# Reshaping a two-helix minibinder against molybdopterin synthase

A tryptophan in a short helix near the C-terminal end of the target, the catalytic subunit of a bacterial molybdopterin synthase, marks the site studied here. Other aromatic residues lie nearby, along with a helix bearing leucines and lysines.

Target sequence: MDQVLVEIREGAIVRSQVLDCCGDPAHGAQAYFFGAVRDRNEGKFVRGVEYECYETLARKTLELIAKEAVANWGPIKVFVCHAKGYLQIGDVSVAIAVSSPHRAEAFEACRYVIEEIKKRAPIWKQEHYEDGKSEWIKGHTLCSHTRAIPWHHFVGRKIQPDGCGQNHA

Starting binder, 64 residues: QSKSEKIEELKEEMEKALKSLRELIEFVDENIDEIDDEEFSKLARRINELRNLIIELYKKMKKQ

Computed backbone of the complex, before any changes:
Amino acid sequence: MDQVLVEIREGAIVRSQVLDCCGDPAHGAQAYFFGAVRDRNEGKFVRGVEYECYETLARKTLELIAKEAVANWGPIKVFVCHAKGYLQIGDVSVAIAVSSPHRAEAFEACRYVIEEIKKRAPIWKQEHYEDGKSEWIKGHTLCSHTRAIPWHHFVGRKIQPDGCGQNHA
Amino acid sequence: QSKSEKIEELKEEMEKALKSLRELIEFVDENIDEIDDEEFSKLARRINELRNLIIELYKKMKKQ
């Protein structure tokens, strides 16, 4: 039985596809969380949001969070998916599915997973406001749920030999 | 110390932090299959610390 499944998906998450990602004949409970793009941020109207991550790091982080949930509330199945790329208002950007024998574990694990994603995942967003500008590096565009510096500005550039050395150790 | 000198000092600190962050991310990417969960957690903590430092340096530059 596959207890943990993690995805980073280009574009909006399709809700109906998430409903098939957990469940077991021994599991009487299923809990789902869907985070969707809102039409406003800090008092300003938003036309869309771009999500970016370094996929290797994000996948591993999501996997570790899901494994922690299994360790705390198992036996359960946990599916976690986060979108990347440009999303429109109402699109699902994050989806979590948990199935468990009984309802308490499903709710508790689902809540744990989303809260830890918000604290730990290296996934950041840039709101695209009605005037067409992106303000991803300004504090107002850094969402409290994913306090991330856009990884794409760092990844994809070659690091020159020897940066700043830490030689005190 | 002038505002110009303070801003330049903060830029240098930010550049060092960004370089360290990039090196750490590339290390994790290159070695993901060989890093166990415990070591990954330590590296993830360092990544979070560098993120927080960069955010704080950015805020300080904005106040100048």
């Amino acid at each position: 039985m596959d207890q943990v499944l993690v995805e980073i998906r280009e574009g909006a998450i399709v809700r109906s596809q998430v409903l098939d990602c957990c469940g077991d004949p021994a599991h009487g409970a299923q809990a789902y969380f869907f985070g969707a793009v809102r039409d406003r941020n800090e008092g300003k109207f938003v036309r869309g949001v771009e999500y970016e991550c370094y996929e290797t790091l994000a996948r591993k982080t999501l996997e570790l969070i899901a494994k922690e949930a299994v360790a705390n509330w198992g036996p359960i199945k946990v599916f976690v998916c986060h979108a990347k790329g440009y999303l429109q208002i109402g699109d699902v950007s994050v989806a979590i599915a948990v199935s468990s024998p009984h309802r308490a574990e499903a709710f508790e694990a689902c809540r744990y997973v989303i809260e830890e994603i918000k604290k730990r995942a290296p996934i950041w967003k840039q709101e695209h406001y009605e005037d067409g500008k992106s303000e991803w590096i300004k504090g107002h565009t850094l969402c409290s749920h994913t306090r991330a510096i856009p990884w794409h500005h760092f990844v994809g550039r070659k690091i020159q030999p020897d940066g700043c050395g830490q030689n005190h150790a | 110390q002038s505002k110009s000198e303070k801003i330049e000092e903060l830029k240098e600190e930010m550049e060092k932090a960004l370089k360290s962050l990039r090196e750490l991310i590339e290390f994790v990417d290159e070695n993901i299959d060989e890093i166990d969960d415990e070591e990954f957690s330590k590296l993830a903590r360092r990544i979070n610390e560098l993120r927080n430092l960069i955010i704080e340096l950015y805020k300080k530059m904005k106040k100048q």

All structures and binding effects below are predicted, and none is measured.

At the start, the binder's first helix lies against that tryptophan, W151, and target Y54 and F154. Its second helix sets F40 against the target helix running from T56 to K67. Each step applies one or two swaps to the reference, the best design so far.

## I25→M and S41→T

The binder is changed by I25→M and S41→T, with no net effect predicted on binding. Methionine, in the first helix, keeps isoleucine's contacts with target Y54 and W151. Threonine, in the second, only grazes target L64, as serine does, and also brushes R120. The pose shifts, binder L21 leaves target W151, and neither swap is kept.

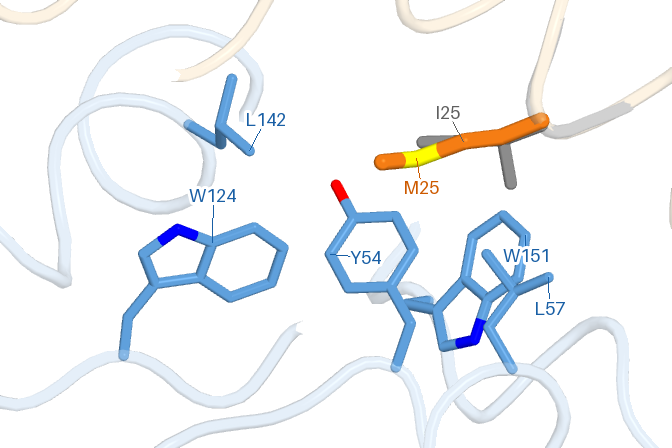
I25→M near target Y54 and W151, with the old binder overlaid on the new pose, the old side chain gray, the new one orange and target residues blue. In every panel, a dashed line is a polar contact in that particular model; some don't hold up in repeat predictions, and the text doesn't count them.

## F40→W

Under F40→W, predicted affinity moves downward. Phenylalanine rests on target L57, K60, T61 and L64, whereas the tryptophan variant has no reliable pose. The larger ring may be too bulky to lie between the helices, and the reference stands.

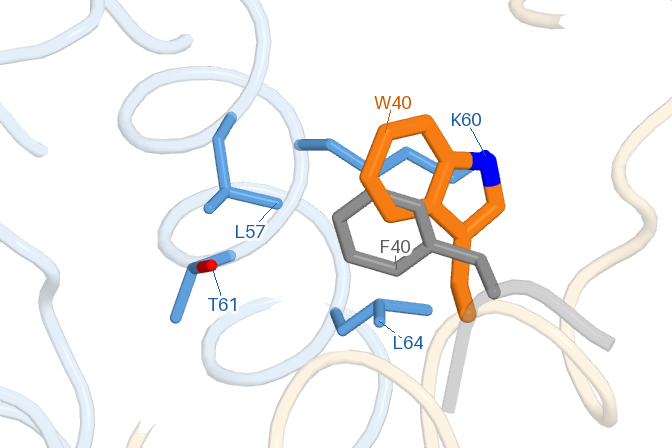
F40→W beside target L57, K60, T61 and L64.

## K16→E and L43→A

The computed effect of K16→E and L43→A is neutral. Neither position, one in each helix, holds a steady target contact before or after. The pose shifts and binder L21 again loses target W151; the pair is not retained.

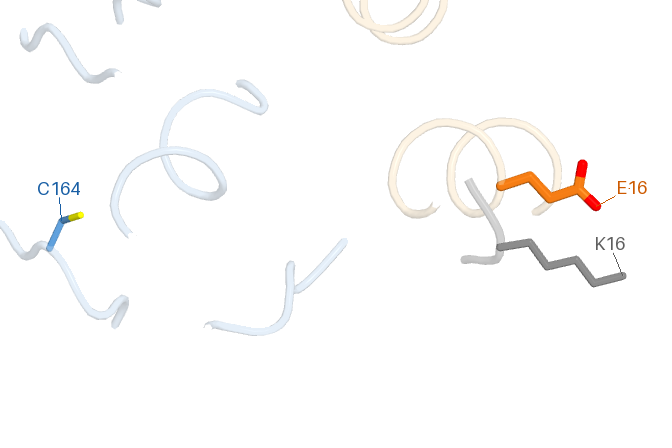
K16→E, drawn with target C164.

## D37→P and R51→W

For D37→P with R51→W, the predicted verdict is worse. In the reference's second helix, D37 forms a salt bridge with target K60 and touches L64, while R51 lies on target W151. Proline cannot form that bridge, but the variant has no dependable pose to show which swap is responsible. Both are discarded.

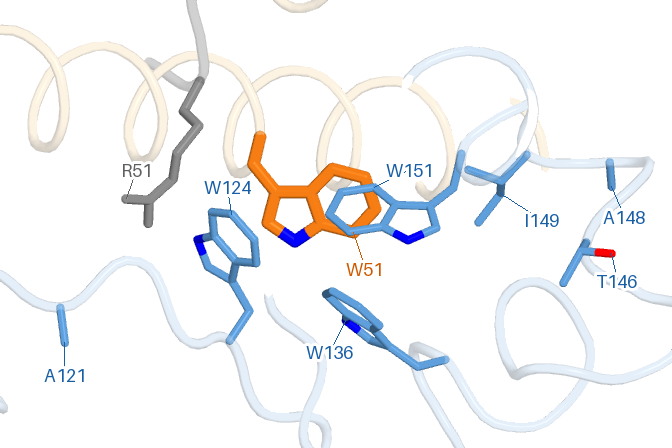
R51→W among target residues including W124, W136 and W151.

## D37→P and L43→A

Modelled engagement of the target by the D37→P, L43→A variant wanes, and the pair is dropped. No convincing pose emerges. Because L43→A appeared earlier in a neutral pair, suspicion falls on proline, which removes the charge facing target K60 and constrains the backbone.

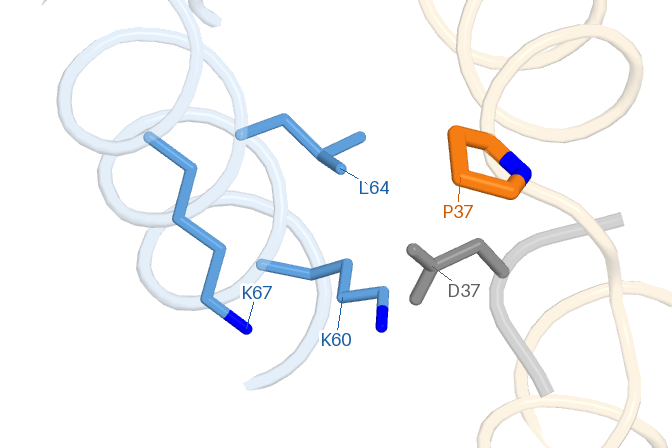
D37→P beside target K60, L64 and K67.

## D37→V and Y58→F

The binder is changed by D37→V and Y58→F, and predicted binding is impaired. Valine removes the carboxylate that pairs with target K60; phenylalanine removes the hydroxyl from a ring resting on target I137 and K138. With no trustworthy pose, the effects cannot be separated, although losing the acid is a common thread with the proline variants. The reference is unchanged.

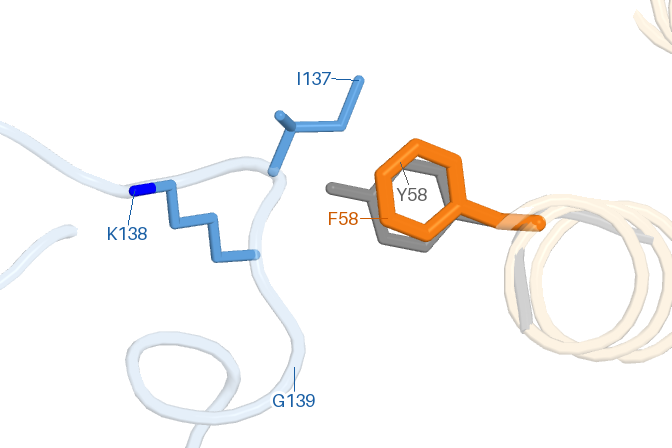
Y58→F near target I137, K138 and G139, with the variant overlaid on the earlier pose.

## E23→V and R51→E

Under E23→V and R51→E, expected affinity falls. Binder E23 has no steady contact, while R51 leans on target W151. A short, negative glutamate plausibly suits that ring less well than arginine, but the pose is too uncertain to confirm this. Neither swap is kept.

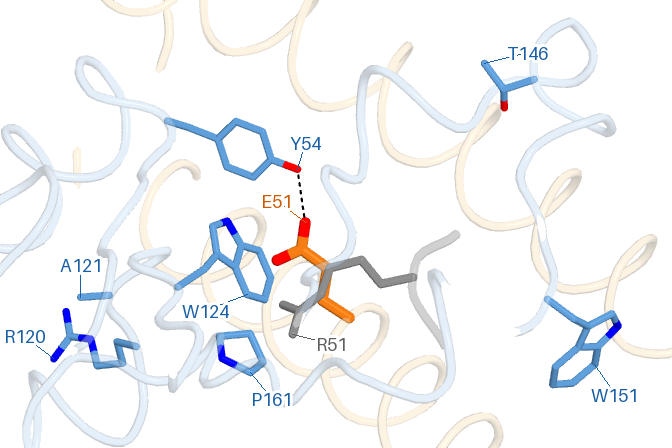
R51→E among target residues including R120, W124 and W151.

## M14→Y and R51→F

The predicted effect of M14→Y and R51→F is favorable, and this variant becomes the reference. Position 14 in the first helix, previously without steady contact, now hydrogen-bonds to target H153. Position 51 exchanges target W151 for W124 and F154, placing a ring among rings. The pose shifts and binder L21 loses target W151. Either new interaction could account for the gain.

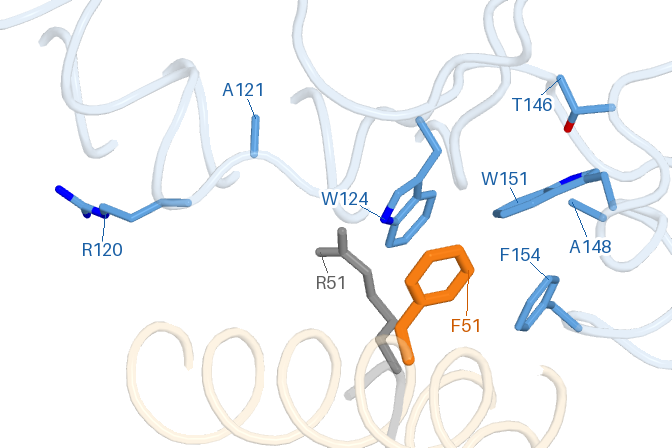
R51→F among target residues including W124, W151 and F154.

## F40→V

For F40→V the computed verdict is better, and valine is carried forward. It keeps target K60, T61 and L64 but gives up L57. As the binder moves, its R22 hydrogen-bonds to the backbone of target F154, and its I25 gains a backbone hydrogen bond to target Y54 and packing on W151. Binder D37 loses its salt bridge with target K60. Considered alongside the tryptophan result, this suggests that less bulk lets the helices settle more favorably.

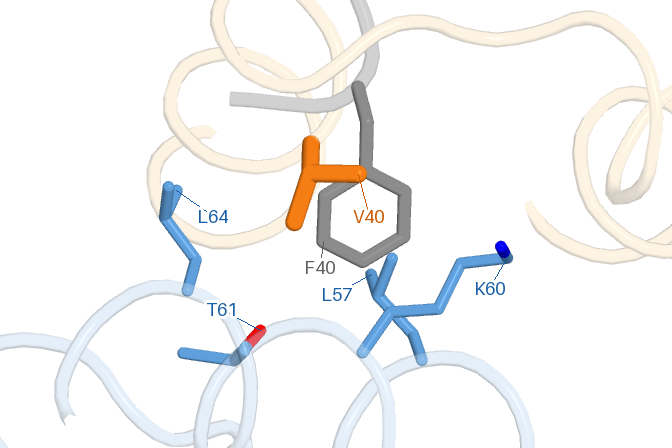
F40→V beside target L57, K60, T61 and L64.

## N48→G

Predicted engagement by the N48→G variant weakens. This second-helix asparagine hydrogen-bonds to target W124 and the backbone of R120, whereas glycine merely skims W124. Binder I47 also moves from target W124 to W151. The lost hydrogen bonds probably explain the decline, perhaps together with glycine's poor helix propensity, and asparagine stays.

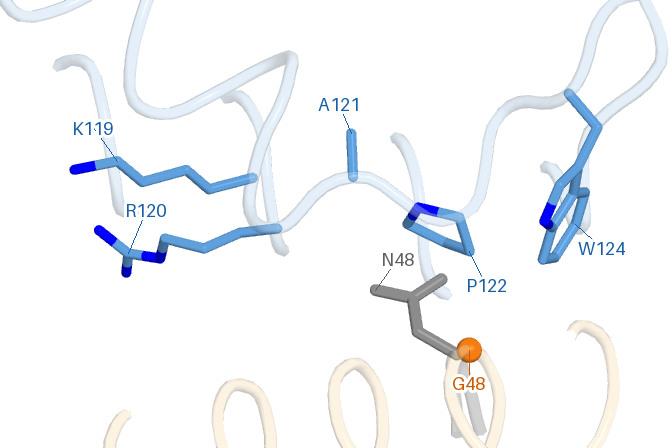
N48→G beside target K119, R120, A121, P122 and W124.

## E15→D and D37→P

The binder is changed by E15→D and D37→P, and impairment is the predicted result. Position 15 makes no steady contact in either form. Binder D37 by now pairs with target K67; proline retains the contact with L64 but loses this salt bridge, and the pose shifts. The acid again seems to matter, though it is not changed alone. The reference holds.

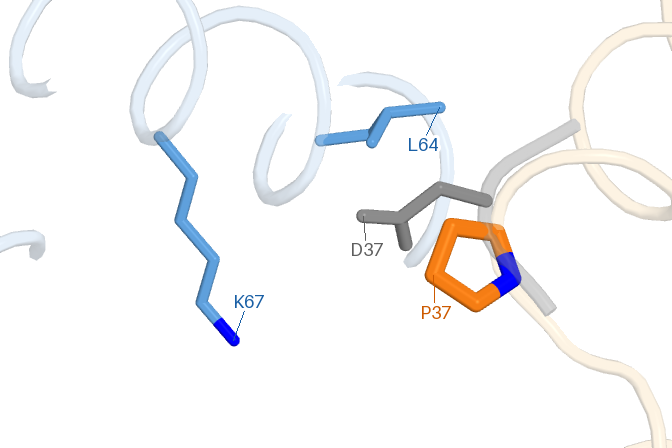
D37→P beside target L64 and K67.

## D29→E and A44→S

Under D29→E and A44→S, modelled affinity declines, so both are set aside. Glutamate, late in the first helix, still hydrogen-bonds to target Y54 and adds T56, but the shifted pose lacks aspartate's backbone hydrogen bond to Y54 and salt bridge with target R157. Serine trades alanine's nonpolar contact with target L57 for a hydrogen bond to T61. New hydrogen bonds apparently need not repay the contacts they displace.

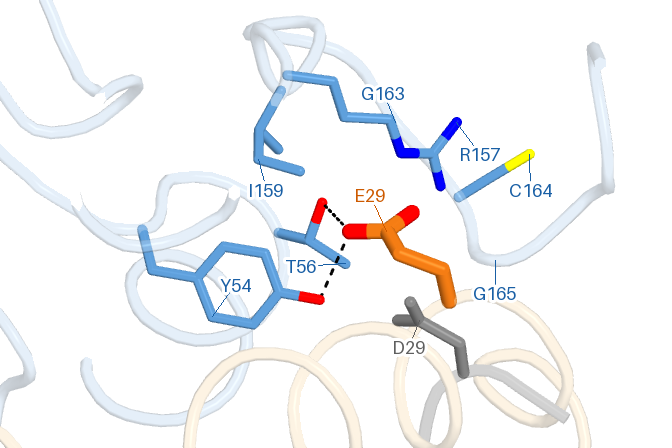
D29→E among target residues including Y54, T56 and R157.

## Y58→D

The expected effect of Y58→D is neutral, and tyrosine remains. Near the end of the second helix, its ring rests on target I149, whereas aspartate finds no steady partner. In the altered pose, binder L21 reaches target F154 and binder R22 bonds to the backbone of target H153, while binder D29 loses target R157. These changes may offset one another.

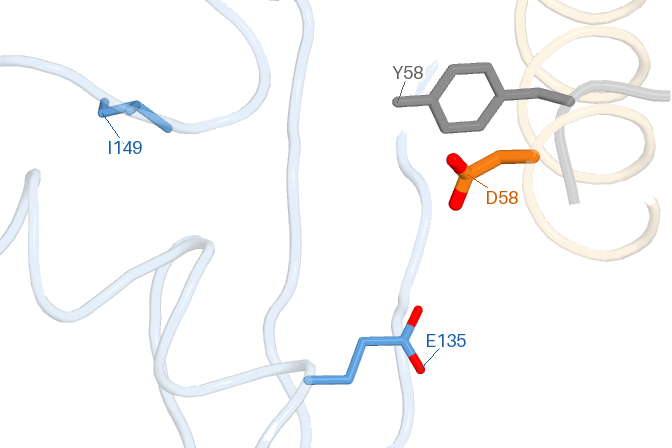
Y58→D near target E135 and I149.

## V40→I and K62→H

For V40→I with K62→H, the prediction is no real difference, and the reference is kept. Isoleucine touches target L57 in place of T61, retaining K60 and L64; position 62 has no steady contact either way. The pose shifts, separating binder R22, I25 and D29 from the target's F154 backbone, W151 and R157, respectively. The contacts do not explain why these losses cost so little.

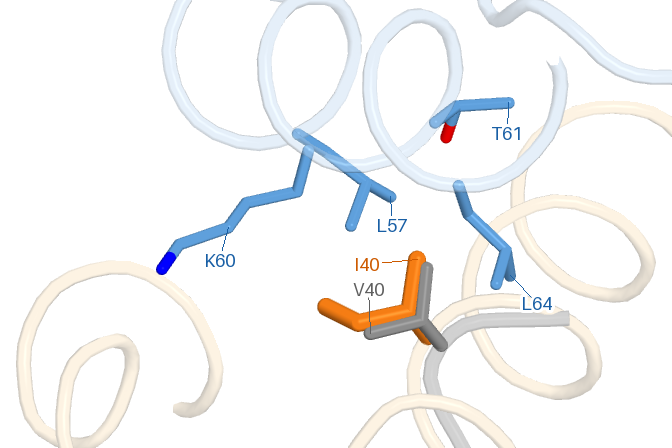
V40→I beside target L57, K60, T61 and L64.

## I25→M and I47→V

Computed engagement by the I25→M, I47→V variant intensifies, making it the reference. Methionine keeps the packing and backbone hydrogen bond with target Y54, and exchanges W151 and V155 for F154. Valine, in the second helix, adds target L57 to Y54 and W124.

As the pose moves, binder L43 also reaches target L57. Binder D29 gains a hydrogen bond to target T56 but loses R157 and its backbone bond to Y54, and binder R22 loses its bond to target F154. I25→M was part of a neutral pair earlier, so the gain may depend on the smaller valine or on the changed surroundings.

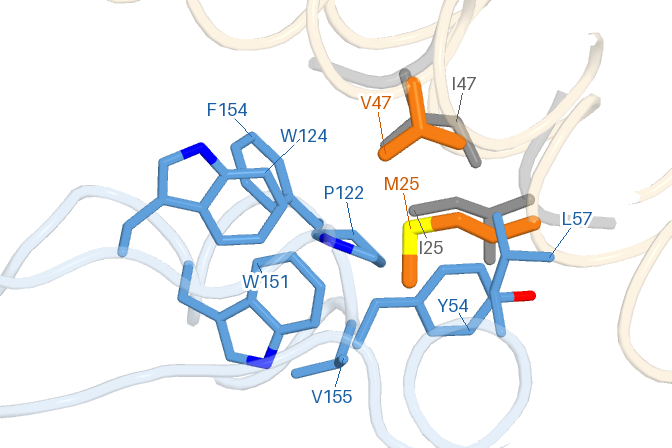
I25→M and I47→V among target residues including Y54, L57, W124 and F154.

## L18→A and F51→W

The binder is changed by L18→A and F51→W, and predicted binding is enhanced; both swaps are kept. Alanine, in the first helix, preserves leucine's contact with target F154. Tryptophan spans target W124, W151 and F154, adding W151 to phenylalanine's partners, and binder N48 regains its hydrogen bond to target W124 in the shifted pose. Trimming one side chain may make room for the other. Tryptophan's earlier poor showing came alongside D37→P and in a different background.

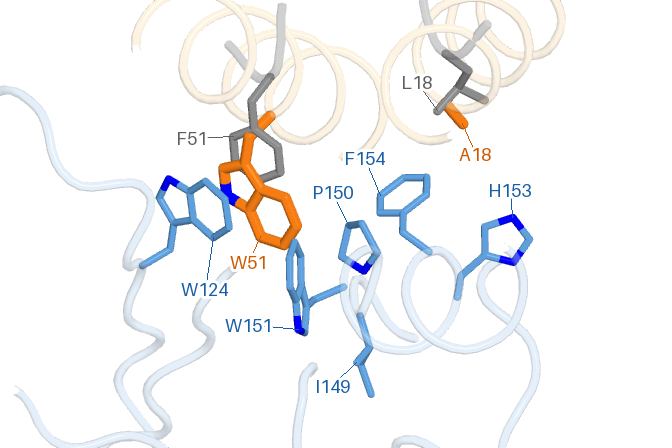
F51→W and L18→A among target residues including W124, W151 and F154.

## The resulting design

The best design carries M14→Y, L18→A, I25→M, F40→V, I47→V and R51→W. It is predicted to bind far better than the start, with a confidently modelled interface.

Final sequence: QSKSEKIEELKEEYEKAAKSLRELMEFVDENIDEIDDEEVSKLARRVNELWNLIIELYKKMKKQ

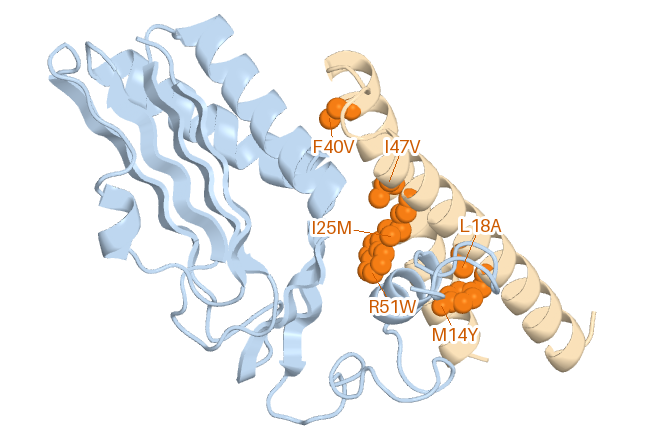
The final complex, with the target pale blue, the binder pale orange and side chains that differ from the start as orange spheres.

## What the target wants from a binder

The predictions favor a large aromatic at binder position 51, set among target W124, W151 and F154. Around it, binder A18, L21, R22 and I54 cover target F154, and M25 lies on target Y54 and W151. Along the target's helix and adjoining Y54, modest nonpolar side chains are preferred: valine at binder positions 40 and 47, supported by V28, I32, L43 and A44. Position 40 offers the clearest lesson, since valine alone improves predicted binding and tryptophan alone reduces it.

Polar contacts complete the modelled interface. Binder N48 supplies an amide for target W124 and the R120 backbone, D29 a short acid for target Y54 and T56, and D37 a negative charge for a target lysine, finally K67. Binder Y58 bonds to the backbone of target R147 and A148, though it proved replaceable in an earlier pose, and the bond from Y14 to target H153 does not persist.

The predictions argue against tryptophan at binder position 40 and glycine at 48. Less firmly, because these swaps come only in pairs, they disfavor replacing the acid at 37 with proline or valine, placing an acid at 51, and combining glutamate at 29 with serine at 44.